# Tuning a nanobody against a DUF2577 protein

Target sequence: MLDIIKRNALKGVNASGPVELIGAVVTQAPPDLAIQLKNDSKLPIPKEIIIVAEHLTRHERKVQIKSSDIKGFTMSADNHVHGYEAIDMTEAEVTFLDELKAGDEVLVTALQGGQTYYIADRVVRYE

Starting nanobody: QVQLQESGGGLVQAGDSLRLSCTTSGSGFRIITTGWFRQAPGEEREFGASIYWGGGTKYADSVKGRFTISRDNAKNTVYLQMNSLKAEDTAVYYCAALGYSEGGYNKPQDYWGQGTQVTVSS

The two are predicted to dock like this:
């Protein structure tokens, strides 16, 4: 009785497909993105089943920039320079240029029983 | 247990075409991608082409435009059509499958065939 209950419980857990993070390397940069899992697998994961966290893409954000700690001077004109002590930009755009490139190391997880792979983050190893 | 069997290798002349076949058999696993690697003497095994079970394909730059990978689901077979063969295409060609066993959910691994020799004479 107890052994049957234990086997059925383990079948339930395994059927749920526990989420694990797997190391991978980007083998081809976007738009034809491909990754190589850092397991025994040699076949690349194709772009058709990869989802990428947006911060790992080239994208834009609208921002407001305020700082009272920035000081500087304008260029000289007619023997004058002007100092400024603050920046207040109420509508600026920032372009993030740090998209994935070949050779990057990433952490990924399989979704939907391995039908989709989500790239969560780029990682580095210090020394 | 999954088994992969290559066929279609042989000796051909430069400029010829050749079609390799890879038939999968066995149960208890799910295939994500099937592909072809090749290994010339004294070199490391090199990726050639792969096909995702949903249809997407990928090719190494060295074979793009000359090789075509395809599949026949009814026969559990993946094909590699190799056109305009060159002497540098001489290698042992290995079929590989990326998949999960039923007990290895979320842990994909490679399964390999024994290889088939392709020799291209100039």
């Amino acid at each position: 009785m107890l052994d049957i209950i234990k086997r059925n419980a383990l079948k339930g857990v395994n059927a749920s497909g526990p989420v694990e993070l797997i190391g991978a390397v980007v083998t081809q940069a976007p738009p034809d993105l491909a990754i190589q899992l850092k397991n025994d697998s040699k076949l690349p994961i194709p772009k058709e089943i990869i989802i990428v966290a947006e911060h790992l893409t080239r994208h834009e954000r609208k921002v407001q920039i305020k700082s009272s700690d920035i000081k500087g001077f304008t260029m000289s004109a007619d023997n004058h320079v002007h100092g400024y002590e603050a920046i207040d930009m109420t509508e600026a755009e920032v372009t993030f240029l740090d998209e994935l490139k070949a050779g990057d190391e990433v952490l990924v997880t399989a979704l939907q029983g391995g039908q989709t792979y989500y790239i969560a983050d780029r990682v580095v190893r210090y020394e | 247990q999954v088994q992969l069997q290559e066929s279609g290798g042989g000796l051909v002349q430069a400029g010829d075409s050749l079609r390799l076949s890879c038939t999968t058999s066995g149960s208890g696993f799910r295939i994500i991608t099937t592909g072809w690697f090749r290994q010339a003497p004294g070199e490391e095994r090199e990726f050639g082409a792969s096909i995702y079970w949903g249809g997407g394909t990928k090719y190494a730059d060295s074979v793009k435009g000359r090789f075509t990978i395809s599949r026949d689901n009814a026969k559990n077979t993946v094909y590699l059509q190799m056109n305009s063969l060159k002497a540098e295409d001489t290698a042992v060609y290995y079929c590989a499958a990326l998949g999960y066993s039923e007990g290895g959910y979320n842990k994909p691994q490679d399964y390999w065939g024994q290889g088939t020799q392709v020799t291209v004479s100039s």

The target is a DUF2577 domain-containing protein from an unclassified Sporosarcina, possibly just one domain of it. The site combines strands with loops, including target residues 39–46 and 112–114.

Nothing here is measured in a lab: structures and outcomes alike are computed. Each mutant alters the binder and is compared with the baseline, the best design so far. Numbering is sequential along each chain, following no antibody scheme.

## 1. T33V and K107H

This mutant is predicted to boost binding and becomes the baseline. The starting nanobody has no reliable placement on the target. Now Val33 in CDR1 grazes target Leu43, Pro44 and Pro46, a nonpolar patch that may suit valine, while His107 in CDR3 hydrogen-bonds to target Glu20. Either change could be responsible.

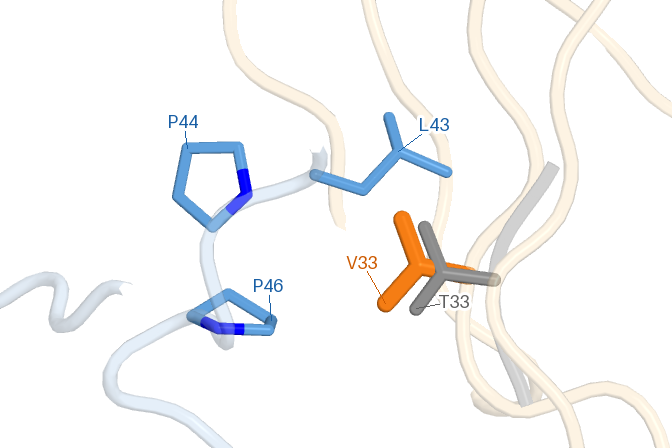
T33V beside target Leu43, Pro44 and Pro46, with the old side chain gray, the new one orange and the target blue. In every panel, a dashed line is a polar contact in that particular model; some don't hold up in repeat predictions, and the text doesn't count them.

## 2. G35P and D110F

The pair is predicted to diminish binding sharply, leaving no reliable placement. In the baseline, Gly35 in CDR1 brushes target Leu43, and Asp110 in CDR3 hydrogen-bonds to target Ser41 and the backbone of Lys42. Phenylalanine's side chain cannot make those bonds, and proline may distort the binder's backbone.

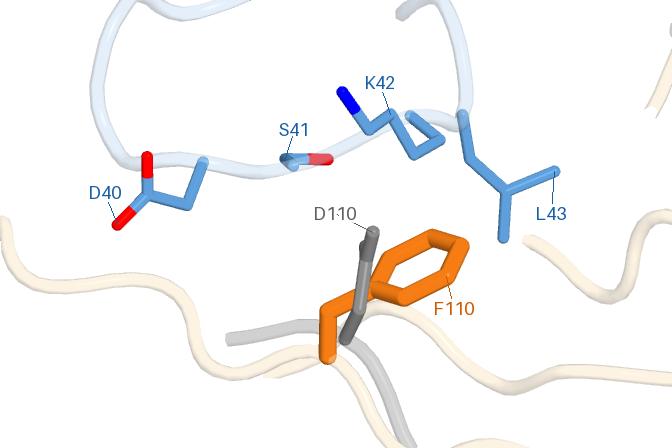
D110F overlaid on the baseline's pose, near target Ser41, Lys42 and Leu43.

## 3. L98Y and D110Y

Again, the changes are predicted to diminish binding greatly, and the arrangement becomes uncertain. Leu98 in CDR3 rests against target Leu43 and Ile45 in the baseline, a natural match of aliphatic side chains. Tyrosine may be too bulky there, or unable to reproduce Asp110's compact hydrogen bonding.

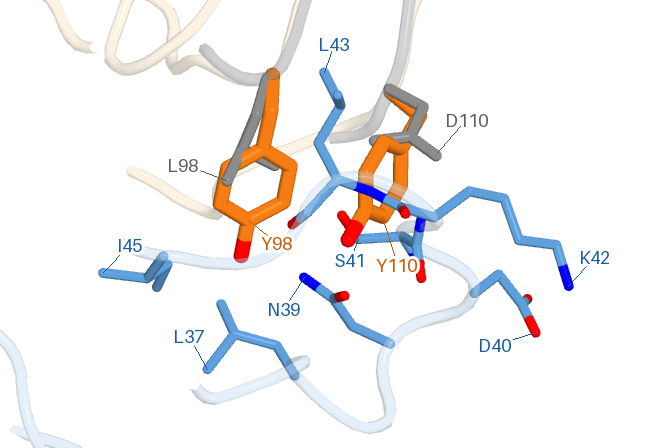
D110Y and L98Y overlaid on the baseline's pose, near target Ser41, Leu43 and Ile45.

## 4. G35T, A97W and N106Y

These three are predicted to diminish binding severely, and no clear complex emerges. The baseline's Gly35 and Ala97 (CDR3) just reach target Leu43, so larger residues may crowd it. Asn106, also in CDR3, gives up hydrogen bonds to the backbone of target Pro18 and Ala110.

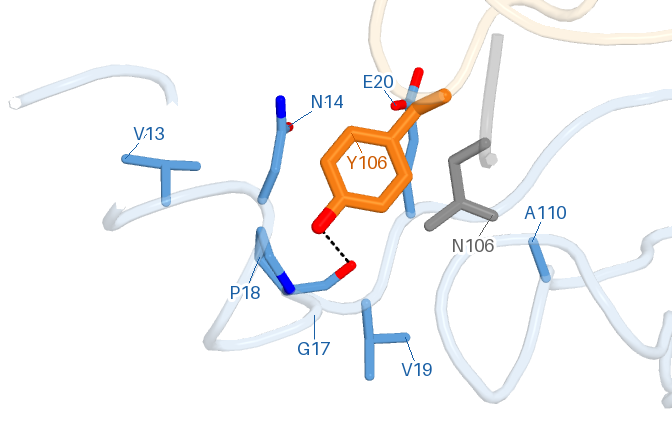
N106Y with target Pro18, Glu20 and Ala110.

## 5. L98Y and Y105F

This combination is predicted to diminish binding steeply, with no dependable docking. The baseline's Tyr105 in CDR3 lies against target Gly17, Ala110, Gly113 and Gly114, hydrogen-bonding to the Gly17 backbone. Phenylalanine keeps the ring but lacks the hydroxyl. The recurring L98Y is equally suspect.

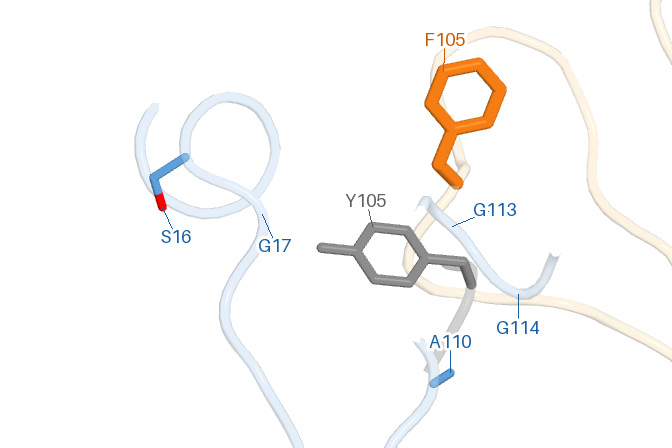
Y105F with target Gly17, Ala110, Gly113 and Gly114.

## 6. L98F and G103K

Here too, the mutant is predicted to diminish binding greatly and cannot be placed reliably. Gly103 in CDR3 has no lasting target contact to lose, though its flexibility may matter. Both aromatic replacements of Leu98 now accompany large losses, suggesting that a ring fits poorly beside target Leu43 and Ile45.

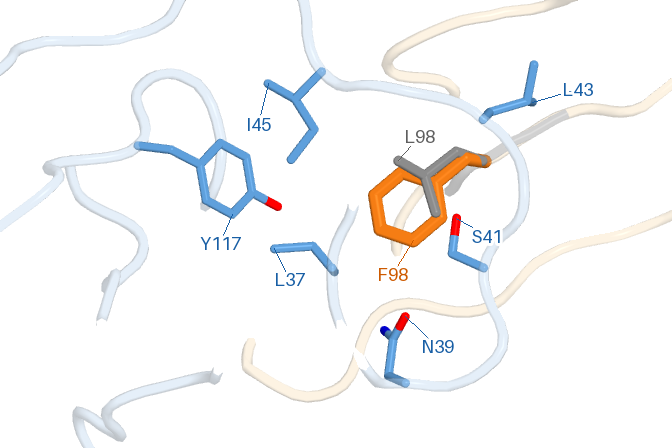
L98F overlaid on the baseline's pose, near target Leu43 and Ile45.

## 7. G35K and P108D

Together these are predicted to diminish binding sharply, leaving the docking unresolved. In the baseline, Pro108 in CDR3 leans on target Leu37, and its backbone hydrogen-bonds to target Asn39. Aspartate would bring charge to that leucine and loosen the loop, while Lys35 may crowd target Leu43.

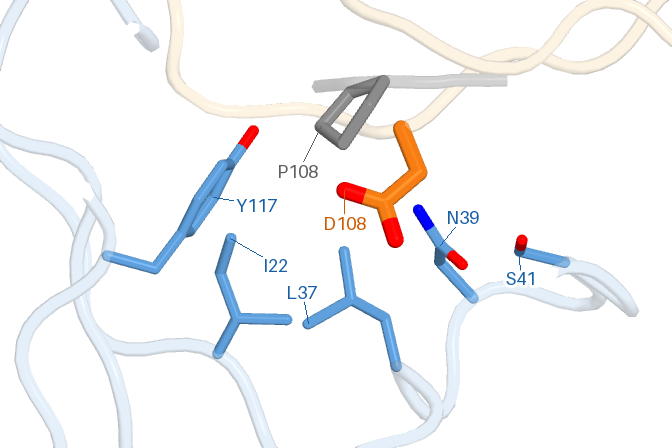
P108D overlaid on the baseline's pose, near target Leu37 and Asn39.

## 8. G35A and N106I

These changes are predicted to diminish binding heavily, again without a trustworthy complex. Isoleucine lacks the amide with which Asn106 can bond to the target backbone. Even alanine may be too large at binder position 35: every replacement tried there accompanies a large loss, though none is tested alone.

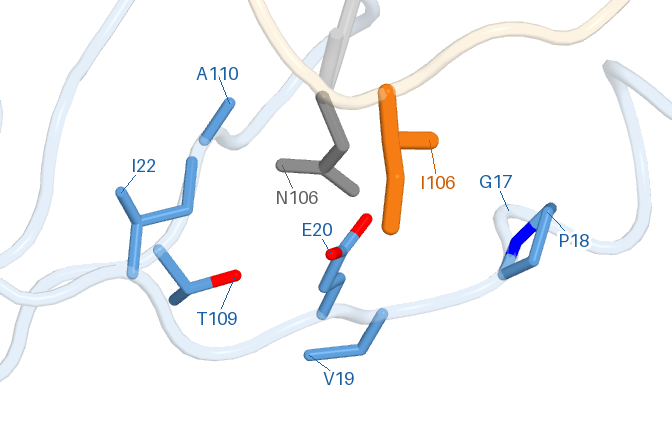
N106I with target Pro18, Glu20 and Ala110.

## 9. I32P, G56A and G104H

This mutant is predicted to boost binding greatly and becomes the baseline. In CDR1, Ile32's contact with target Tyr117 gives way to light contacts between Pro32 and target Ile49, Gly114 and Gln115. Neither glycine has a lasting contact beforehand; now Ala56 in CDR2 meets target Glu48, and His104 in CDR3 skims target Leu10.

The binder repositions: its Arg30 gains hydrogen bonds to target Gln115 and its framework Phe47 meets target Pro44, while its Leu98 leaves target Leu43. Stiffer loops may favor this arrangement, but no single change can be credited.

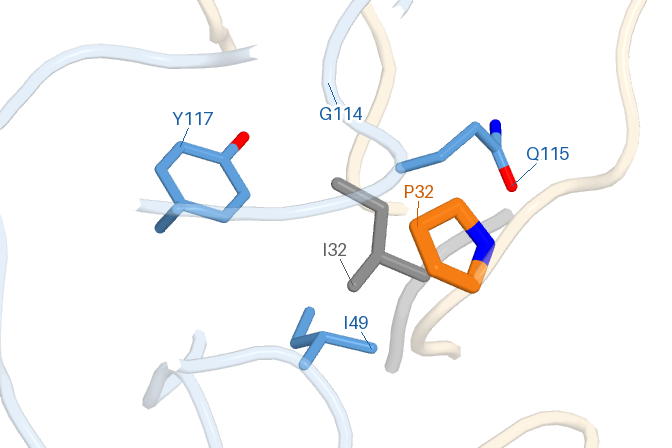
I32P with target Ile49, Gly114, Gln115 and Tyr117.

## 10. Y52N and E102L

The pair is predicted to diminish binding severely, and the placement becomes unreliable. The baseline's Tyr52 in CDR2 covers target Glu48 and Ile49 with a broad ring that asparagine cannot match. Glu102 in CDR3 has no persistent contact, so the lost ring is the likelier explanation.

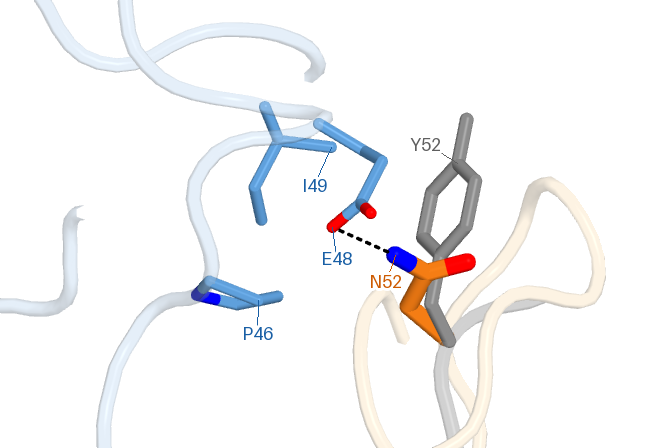
Y52N with target Pro46, Glu48 and Ile49.

## 11. V33L and D110N

Though conservative, these changes are predicted to diminish binding greatly, leaving no clear docking. The baseline's Val33 sits against target Pro46, where leucine may fit poorly. Asp110 now bonds to target Ser41 and the backbone of both Lys42 and Leu43. Neutral asparagine swaps an acceptor oxygen for a donor group, possibly breaking that network.

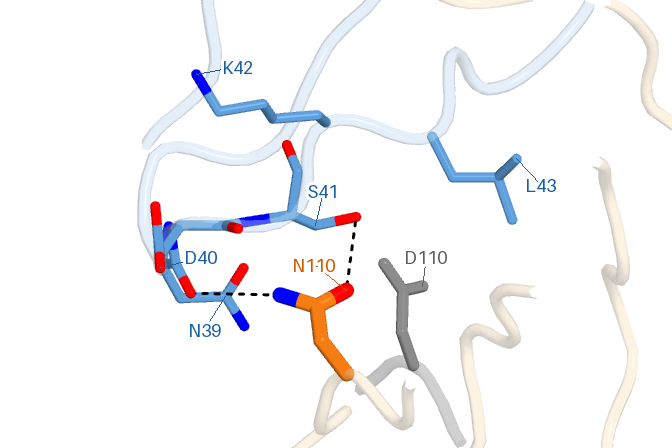
D110N with target Ser41, Lys42 and Leu43.

## 12. R30M and Y105L

This mutant is predicted to diminish binding substantially. In CDR1, Met30 contacts target Gly113 in place of Arg30's hydrogen bonds to target Gln115. Leu105 trades tyrosine's faint contact with target Glu20 for faint ones around target Gly113. The binder shifts, separating its Val33 from target Pro46 and its Tyr52 from target Glu48, which may add to the cost.

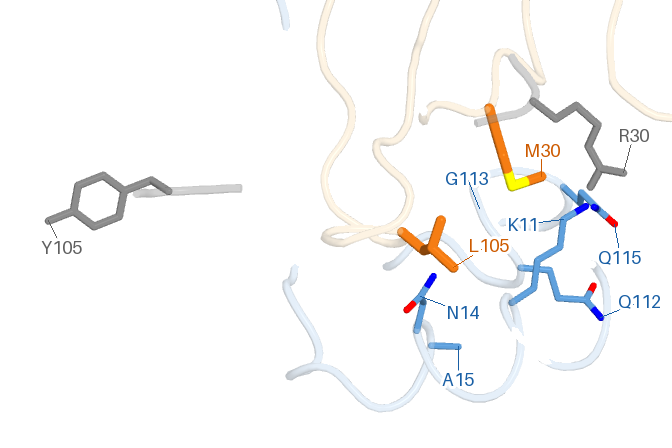
R30M and Y105L near target Gly113 and Gln115, with the baseline overlaid on the new pose.

## 13. A56G, K58V and N106Y

The trio is predicted to diminish binding. In CDR2, Gly56 keeps only a trace of alanine's contact with target Glu48. Val58, short and nonpolar, loses lysine's hydrogen bond to target Gln28 and most of its contact with target Pro46. Tyr106 drops asparagine's light contacts with target Asn14 and Glu20. The weakened CDR2 contacts plausibly explain the loss.

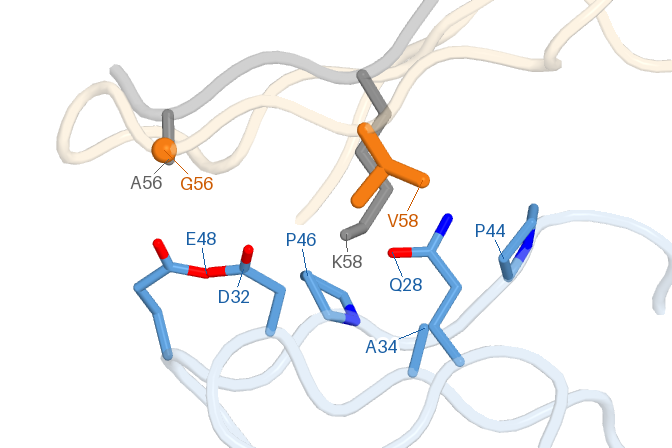
K58V and A56G with target Gln28, Pro46 and Glu48.

## 14. Y100F and D110E

These changes are predicted to diminish binding. Phe100 in CDR3 keeps tyrosine's contacts with target Ala110, Gly113 and Gly114 and adds Tyr117. Glu110 preserves aspartate's hydrogen bonds but no longer nestles against target Leu43. The binder moves, and its Arg30 loses its bonds to target Gln115. A carboxylate seems to suit position 110, though glutamate may be too long.

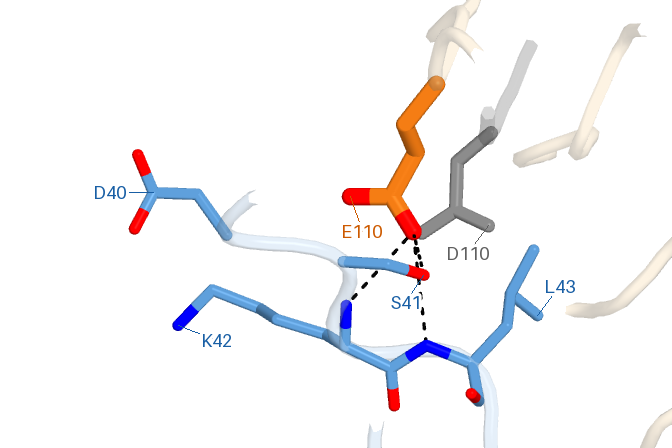
D110E with target Ser41, Lys42 and Leu43.

## 15. V33I and N106Y

This pairing is predicted to diminish binding sharply. Ile33 contacts target Leu43 instead of Pro46, and Tyr106 exchanges asparagine's light contacts for firmer ones with target Gly17, Pro18 and Glu20. Meanwhile, binder Arg30 leaves target Gln115 and binder Lys58 leaves target Pro46. The added bulk may displace more useful contacts.

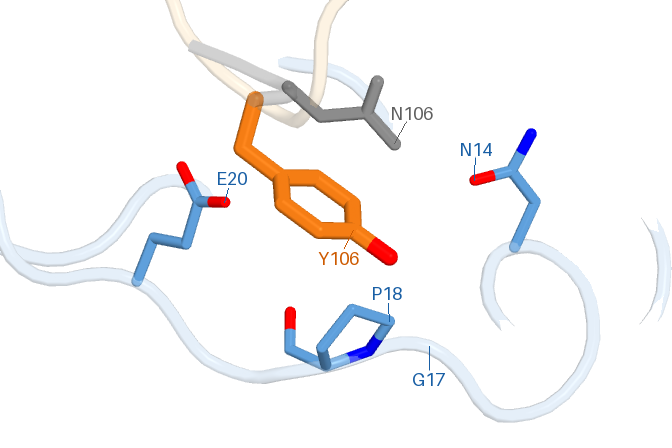
N106Y with target Gly17, Pro18 and Glu20.

## 16. P32D, Y100K and Y105F

This mutant is predicted to diminish binding greatly. Asp32 replaces proline's light contacts with hydrogen bonds to target Gln115 and Tyr117. Lys100 bonds to the target Gly114 backbone but loses the ring's contact with Gly113, and Phe105 grazes target Ala110 instead of Glu20. The binder shifts, parting its Arg30 from target Gln115 and its Val33 from target Pro46. The new bonds apparently do not compensate.

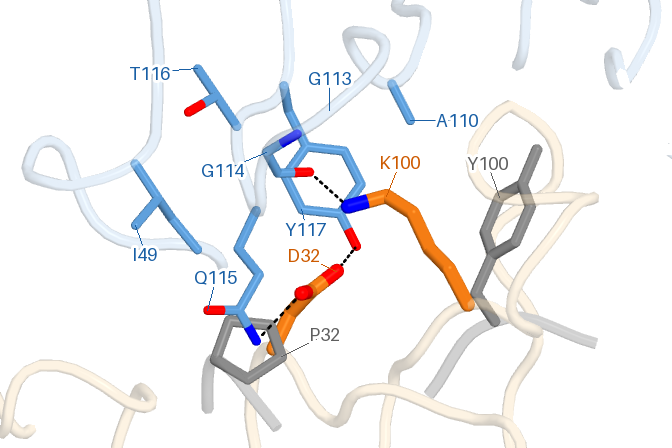
Y100K and P32D with target Gly114, Gln115 and Tyr117.

## 17. Y105R and Q109Y

The pair is predicted to boost binding and is carried forward. Where Tyr105 only skims target Glu20, Arg105 lies against target Gly113, perhaps helped by its long, flexible side chain. Position 109 in CDR3 makes no lasting contact before or after. Binder His107 regains its bond to target Glu20 and binder Pro108 reaches target Ala110, although Arg30 and Tyr100 lose some contacts. Either change may be reshaping CDR3.

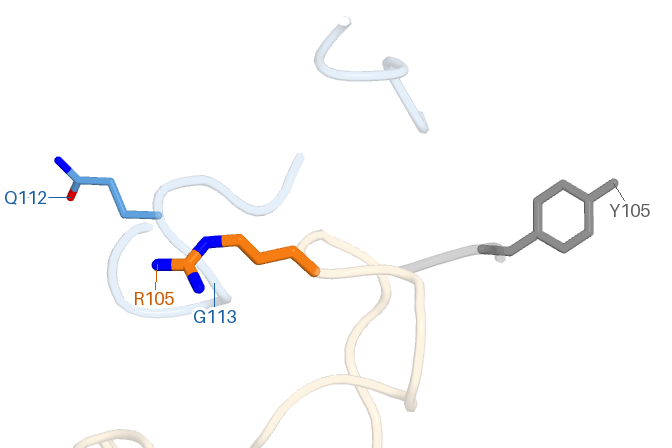
Y105R near target Gln112 and Gly113, with the baseline overlaid on the new pose.

## What this target wants

Mutant 17 is the best design overall, with a confidently modelled interface and much better predicted binding than the start. It carries I32P, T33V, G56A, G104H, Y105R, K107H and Q109Y.

Final nanobody: QVQLQESGGGLVQAGDSLRLSCTTSGSGFRIPVTGWFRQAPGEEREFGASIYWGGATKYADSVKGRFTISRDNAKNTVYLQMNSLKAEDTAVYYCAALGYSEGHRNHPYDYWGQGTQVTVSS

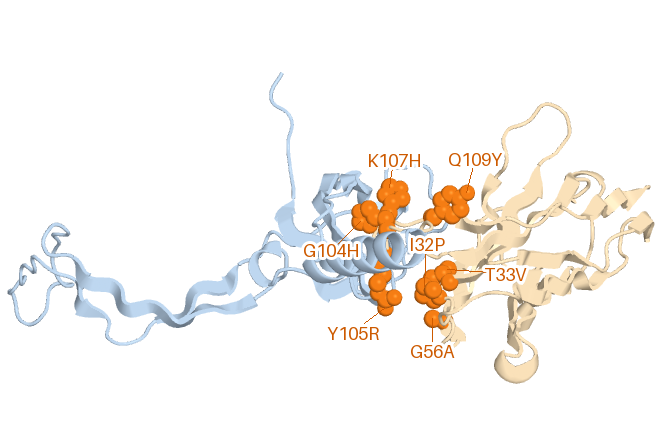
The final complex, with the target pale blue, the binder pale orange and the changed side chains as orange spheres.

The predictions favor a short carboxylate, binder Asp110, against target Ser41 and the Lys42–Leu43 backbone. Framework Phe37, Phe47 and Trp112 supply aromatic surface along target residues 42–44, and compact Val33 meets target Pro46. In CDR2, they favor aromatic Tyr52 and small Ala56 beside target Glu48, with long, polar Lys58 reaching target Gln28.

Elsewhere, the favored design places nonpolar Pro108 among target Ile22, Leu37, Ala110 and Tyr117, with Leu98 also against that tyrosine. Binder Tyr100 and Arg105 cover target Gly113. Hydrogen bonds join binder His107 to target Glu20 and the binder's Arg30 backbone to target Gln115.

The predictions disfavor replacing binder Gly35 or Asp110, enlarging Val33, adding a ring at 98, or putting tyrosine or isoleucine at 106. Because every mutant combines changes, each of these preferences remains an inference.